A helical minibinder against a DUF2188 family protein

The target, a DUF2188 family protein from Haloactinopolyspora alba, or possibly one domain of it: MGWRWQFVAADGGPVQGVDDGAGRPEAGFPTQSDAESWLGEHWRELAEAGVDAVILRQDDREVYGPMSLNPPE

The 76-residue starting binder: PSREEIKKMIKIADESRKKLNEISERLKEIVEEIAKEEGGLSEEEVEKIKEIIEEIFRPRIKALIQLKIYLESLLQ

This is the structural model for those sequences.
């Protein structure tokens, strides 16, 4: 039972074509901390791909989110 | 602030987040151990206590992630 990110576009919908590229496990991360460390290393790539916010999930449970990758101006 | 000062703050924010996760997990482990003892906690009580732990740590963990992201945005 792993931790996974759900990516949200600015309009609240899914983000197409998100390529995490960097070893995001198919089964999810083994710990919450691992998922958060991955996000900290890849948030720029996600933002450039159109991800406005992220939701942390453990299986079907929403742990937290939406958490913005960009502060409002 | 210099780039080196910003990098130091990023490192501290990341280390603090990891420590908060460790403390939160340790507390949940203790709750589970109490539940296994005679006269221990019911499944409902365990879940309520875990929810309280999550409500304590979640906003602080999120804030540290957002702080790191903001600080990294200053480097580029």
């Amino acid at each position: 039972m792993g931790w996974r990110w759900q990516f949200v576009a600015a309009d609240g919908g899914p983000v197409q074509g998100v390529d995490d590229g960097a070893g995001r496990p198919e089964a999810g991360f083994p710990t919450q901390s691992d998922a958060e460390s991955w996000l900290g290393e890849h948030w720029r790539e996600l933002a450039e791909a159109g991800v406005d916010a992220v939701i942390l999930r453990q299986d079907d449970r929403e742990v937290y989110g939406p958490m913005s990758l960009n502060p409002p101006e | 602030p210099s780039r080196e000062e910003i990098k130091k703050m990023i490192k501290i924010a990341d280390e603090s987040r990891k420590k908060l996760n460790e403390i939160s997990e340790r507390l949940k482990e203790i709750v589970e151990e109490i539940a296994k003892e005679e006269g221990g906690l019911s499944e409902e009580e365990v879940e309520k206590i875990k929810e309280i732990i999550e409500e304590i740590f979640r906003p602080r963990i999120k804030a540290l992630i957002q702080l790191k992201i903001y600080l990294e945005s200053l480097l580029q």

The site joins a helical stretch of the target, from S33 to R44, with a strand and loop around Y64 and M67. The binder's first helix meets target S33, E36 and S37, while its second runs from Y64 and M67 toward W43. Every structure and binding outcome here is a prediction, with no measurement behind it. Each design is compared with the reference, the best so far, which is initially the starting binder.

The first swap, K62A, shortens a second-helix lysine that rests against target Y64 and M67. Predicted binding is much weaker. Alanine hardly reaches either residue, suggesting that the lysine's long hydrocarbon stem provides useful packing in this setting.

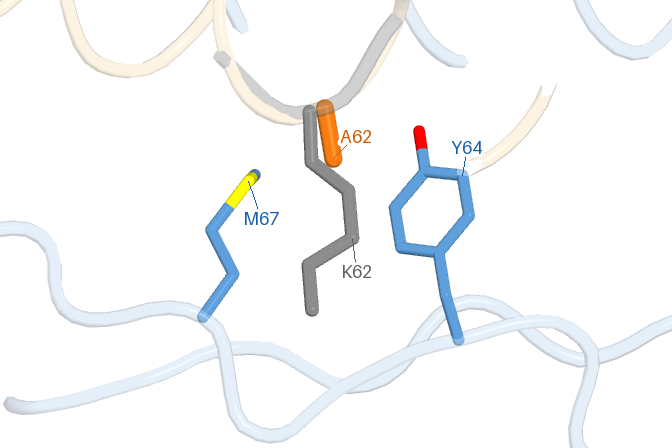
K62A beside target Y64 and M67, with the old side chain gray, the new one orange and the target blue. These views use one predicted model apiece and draw its polar contacts as dashes; the text follows the consensus of the predictions, so the two can differ.

Q66N trims a glutamine that lies against target M67, one turn along the same helix. The swap is predicted to impair binding. Asparagine still meets M67, so the contacts leave the difference unexplained, though its lower helix propensity may matter.

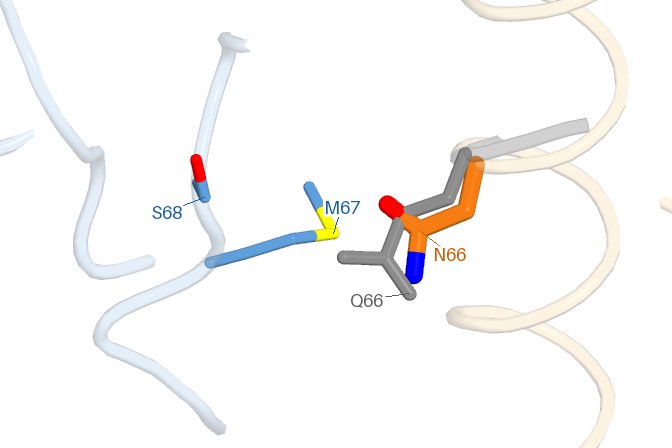
Q66N with target M67 and S68.

K62W puts a large aromatic ring in place of the lysine on target Y64 and M67. This design is a far poorer predicted binder, with no reliable placement on the target. The rigid ring may not fit where a flexible chain does.

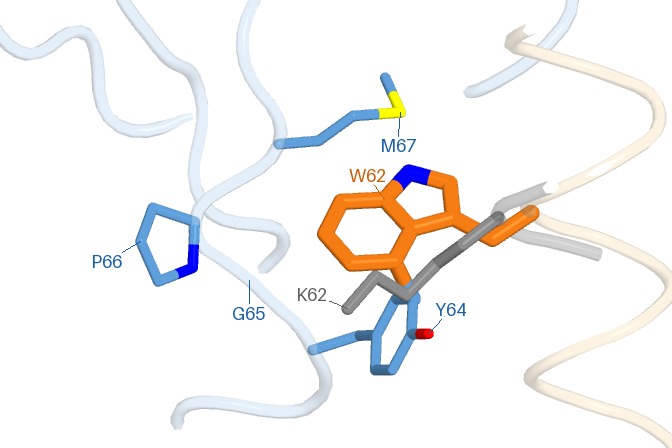
K62W with target Y64, G65, P66 and M67.

Q66L+E72L replaces the glutamine on target M67 and a glutamate that lies against W43, hydrogen bonds to it, and bonds to R44 through its own backbone. The predicted loss is large, and the binding geometry becomes uncertain. Leucine cannot keep the side-chain bond to W43, but either swap could be responsible.

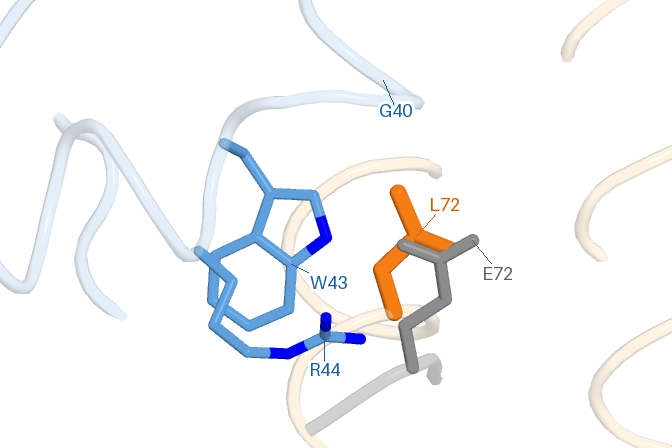
E72L with target G40, W43 and R44.

R17W exchanges a first-helix arginine that forms a salt bridge with target E36 and hydrogen bonds to S33 and S37. It is predicted to destabilize the complex severely, and no dependable pose emerges. Tryptophan lacks the charge and branched hydrogen-bond donors that probably suit arginine to this polar patch.

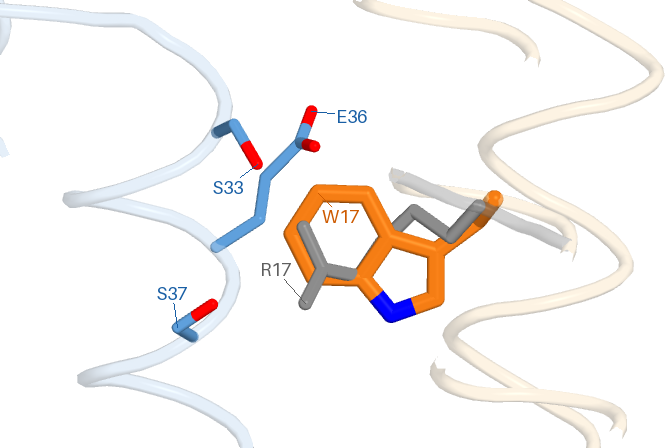
R17W, laid onto the earlier design's pose, with target S33, E36 and S37.

I34L alters a first-helix residue with no lasting target contact. Predicted binding is essentially unchanged, and the swap is not kept. Leucine also stays clear of the target, as expected for a conservative exchange outside the interface.

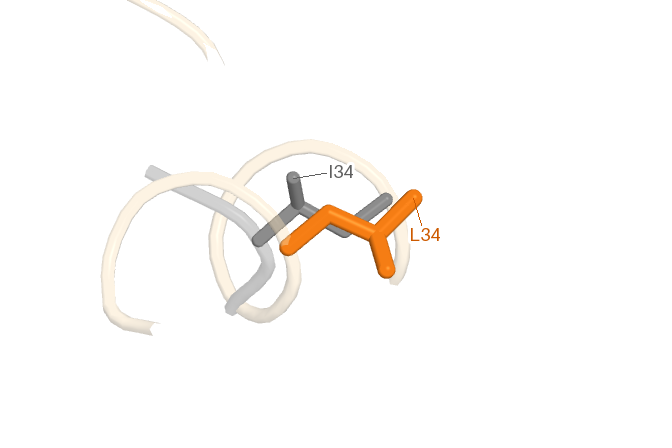
I34L, with no target residue near enough to draw.

I61S+K62L changes an isoleucine that grazes target Q32, E36 and Y64, along with the lysine on Y64 and M67. Predicted binding is much weaker. Leucine keeps both of the lysine's partners and binder R58 gains packing on target V63, while serine loses the faint touch on Y64. These shifts explain little. Serine might weaken the binder's own helical packing, but the swaps cannot be separated.

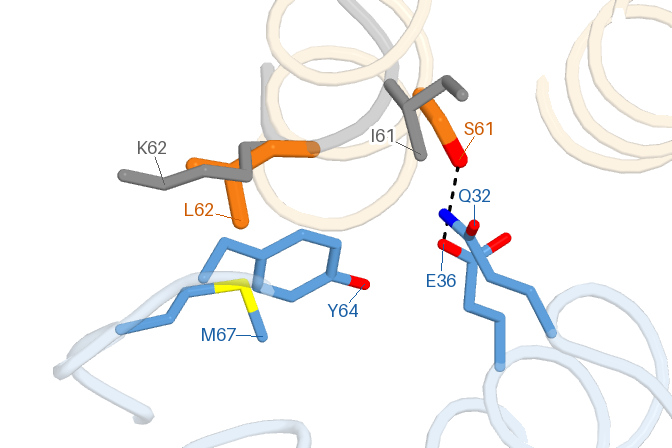
I61S+K62L with target Q32, E36, Y64 and M67.

R17Q+E54W replaces the arginine bonded to target S33, E36 and S37, plus a second-helix glutamate with no regular target partner. The result is a far poorer predicted binder whose position is unresolved. Glutamine can hydrogen bond but cannot form the salt bridge, a plausible cost, although the tryptophan may contribute.

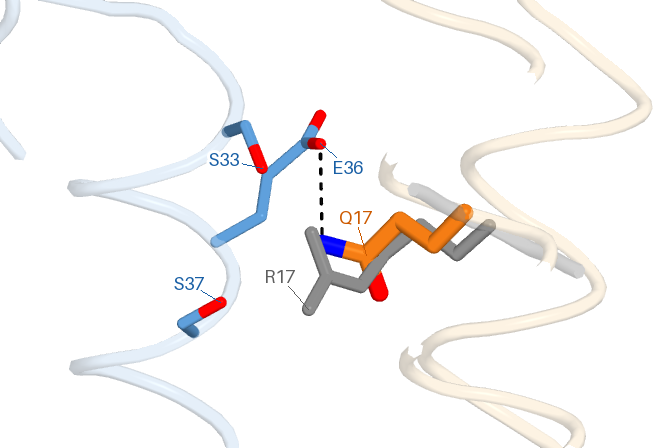
R17Q with target S33, E36 and S37.

N21I+R58N changes both helices. Binder N21 touches target S33 and hydrogen bonds to E36; binder R58 lies on Y64 and bonds to the V63 backbone, close to the like-charged target R61. The pair is predicted to impair binding greatly. N58 retains the V63 and Y64 contacts, and binder E54 gains a salt bridge to target R61. However, I21 packs on Q32 and S33 without bonding to E36, binder R17 loses its bonds to S33, and binder K68 leaves target G40. Damage to the polar network may outweigh the relief of charge repulsion.

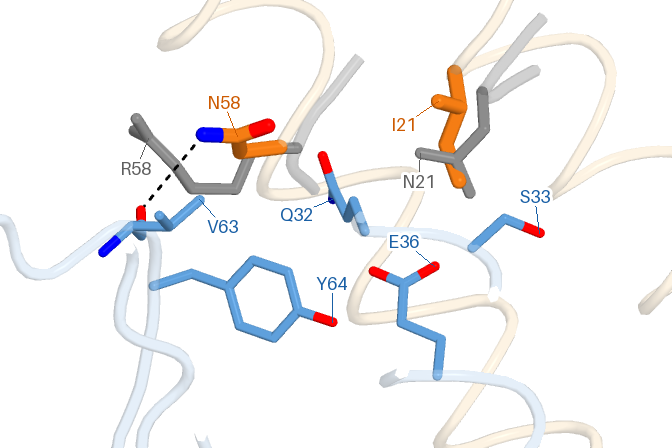
N21I+R58N with target Q32, S33, E36, V63 and Y64.

R17I+E72Q swaps the arginine at target S33, E36 and S37 and the glutamate at W43 and R44. Another large predicted loss follows, with no trustworthy pose. Isoleucine offers none of arginine's polar bonds, which fits the other results at position 17, though this design does not isolate it.

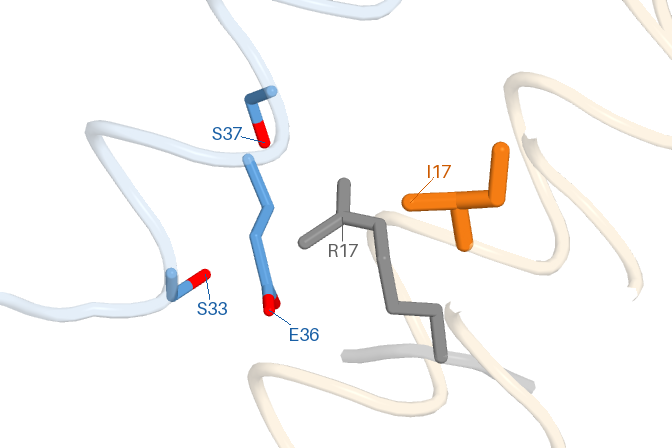
R17I with target S33, E36 and S37.

K18L replaces a first-helix lysine that only brushes target S33 and S37. Predicted binding is weaker. Leucine brushes the same serines, so the contacts give no clear cause; a positive charge may be useful near the acidic target.

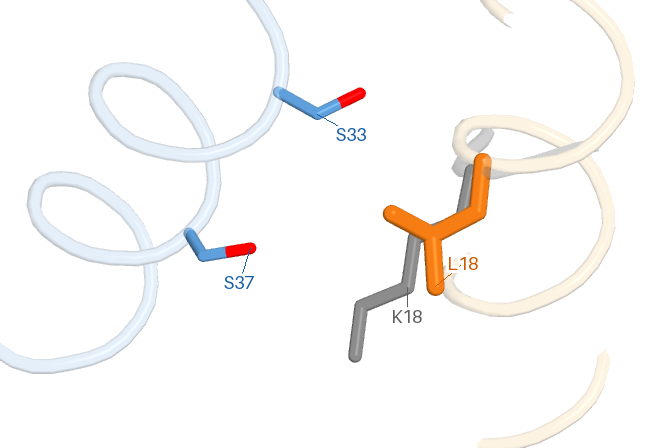
K18L with target S33 and S37.

E54Q+I65W neutralizes the glutamate that has no steady partner and enlarges a second-helix isoleucine seated against target E36 and M67. The design is predicted to destabilize the complex badly, leaving its arrangement in doubt. Crowding by tryptophan in the middle of the interface is a likely cause, though E54Q is not tested alone.

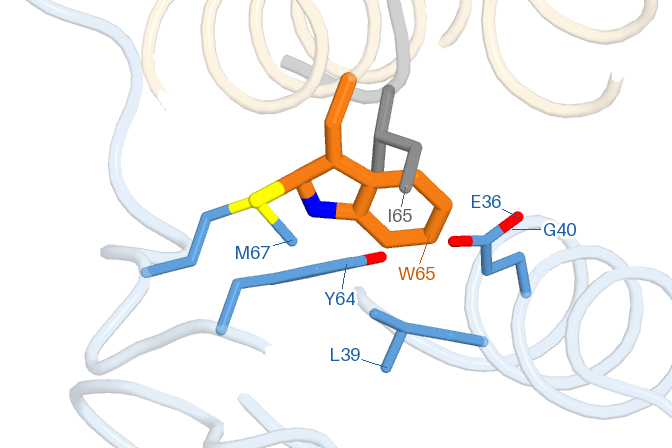
I65W with target E36, L39, G40, Y64 and M67.

K62R+S73M changes the lysine on target Y64 and M67 and a serine, late in the second helix, that scarcely reaches W43 and R44. This design is a better predicted binder and becomes the reference. Arginine keeps the packing and adds a hydrogen bond to the target P66 backbone. Methionine settles against target W43 and P71, and binder Y70 also meets P71, while binder E72 loses its backbone bond to R44. Both the new bond and the wider hydrophobic contact could help.

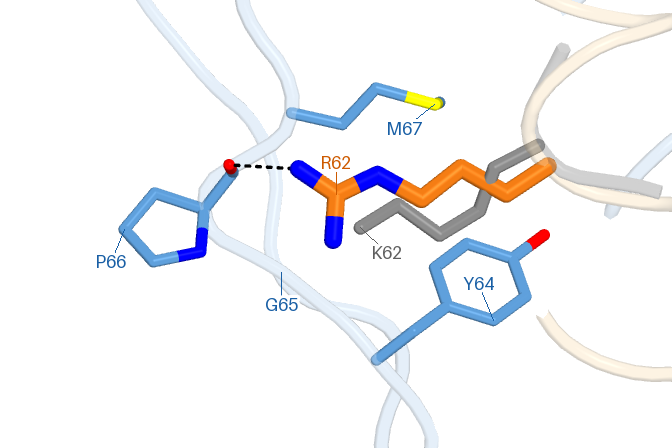
K62R with target Y64, G65, P66 and M67.

E72Q, now on its own, removes the charge from the glutamate bonded to and packed against target W43. Predicted binding stays about level, and the reference stands. Glutamine preserves both interactions and restores the backbone bond to R44, while binder K68 slips off target G40. The charge seems dispensable, pointing toward R17I as the main cost in the earlier pair.

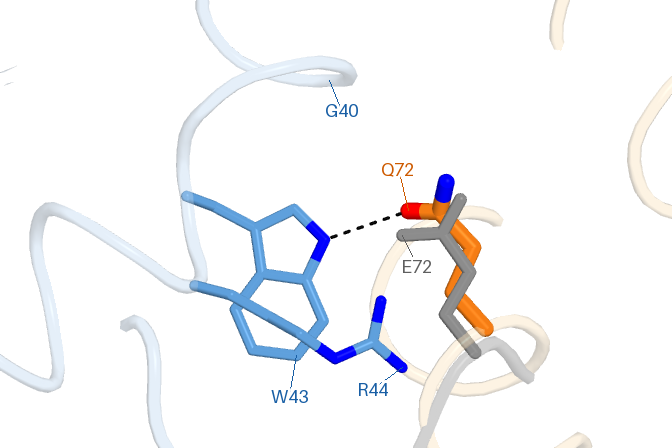
E72Q with target G40, W43 and R44.

I65V shortens the isoleucine against target E36 and M67 by one carbon. It is predicted to improve binding, and this design becomes the reference. Valine keeps both partners. Binder R58 now packs on target V63, binder I69 reaches L39, and binder E72 regains its backbone bond to R44, although binder R62 and Y70 lose their packing on M67 and P71, respectively. The smaller side chain may let the helix seat more closely, consistent with the result for tryptophan.

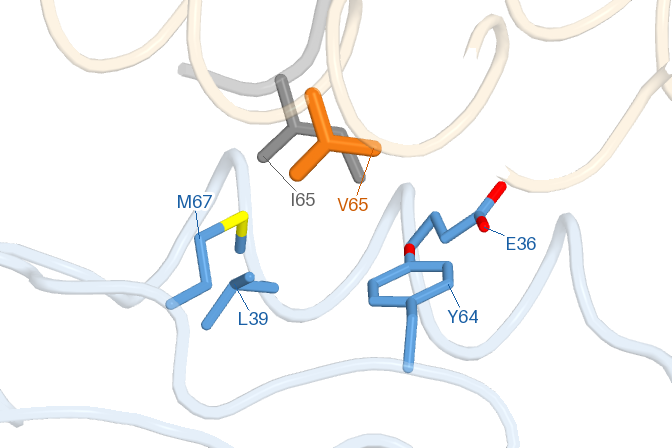
I65V with target E36, L39, Y64 and M67.

R62A cuts back the arginine that lies on target Y64 and bonds to the P66 backbone. There is no clear predicted gain or loss, so arginine stays. Alanine gives up the bond but still packs on Y64, which it barely reached in the starting binder. With V65 and M73 present, the interface apparently depends less on a long side chain here, and the P66 bond looks optional.

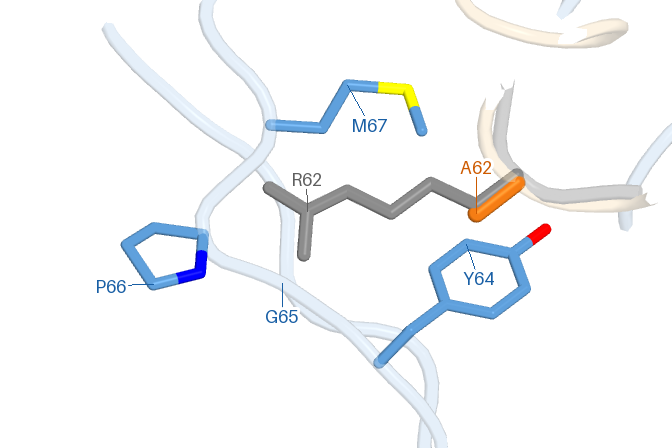
R62A with target Y64, G65, P66 and M67.

The best design overall carries K62R+I65V+S73M and is a far better predicted binder than the start, with a confidently modelled interface: PSREEIKKMIKIADESRKKLNEISERLKEIVEEIAKEEGGLSEEEVEKIKEIIEEIFRPRIRALVQLKIYLEMLLQ

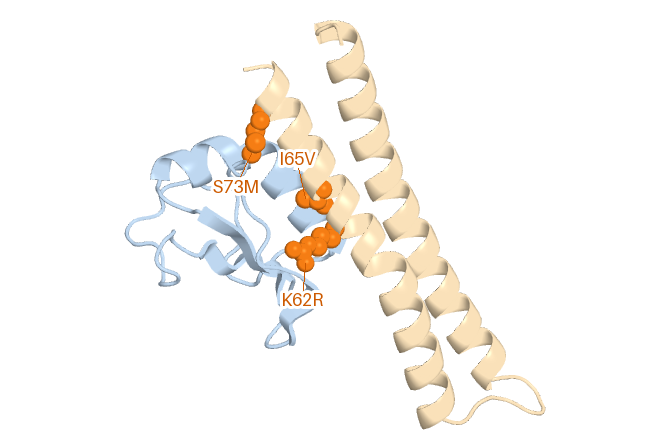
The final complex, with the target pale blue, the binder pale orange and side chains that differ from the start as orange spheres.

On the binder's first helix, the predictions favor a polar network: R17 bonding to target S33, E36 and S37, supported by N21 at E36, with lysine preferred over leucine at position 18. Every design that replaces R17 is a much poorer predicted binder.

On the second helix, they favor closely fitted packing. Binder R58 lies along target V63 and Y64, a compact valine at 65 sits against E36 and M67, and glutamine suits position 66 better than asparagine. Binder I69 covers target L39 and W43. Position 72 accepts glutamate or glutamine, both able to bond to W43. Binder M73, introduced together with R62, extends the interface across target W43, L69, N70 and P71. Position 62 needs to maintain contact with Y64, which takes a long, flexible side chain in the starting binder but only alanine in the final setting. The predictions argue against tryptophan at 17 or 62, and probably at 65, and against trading the interface's hydrogen-bonding side chains for hydrophobic ones.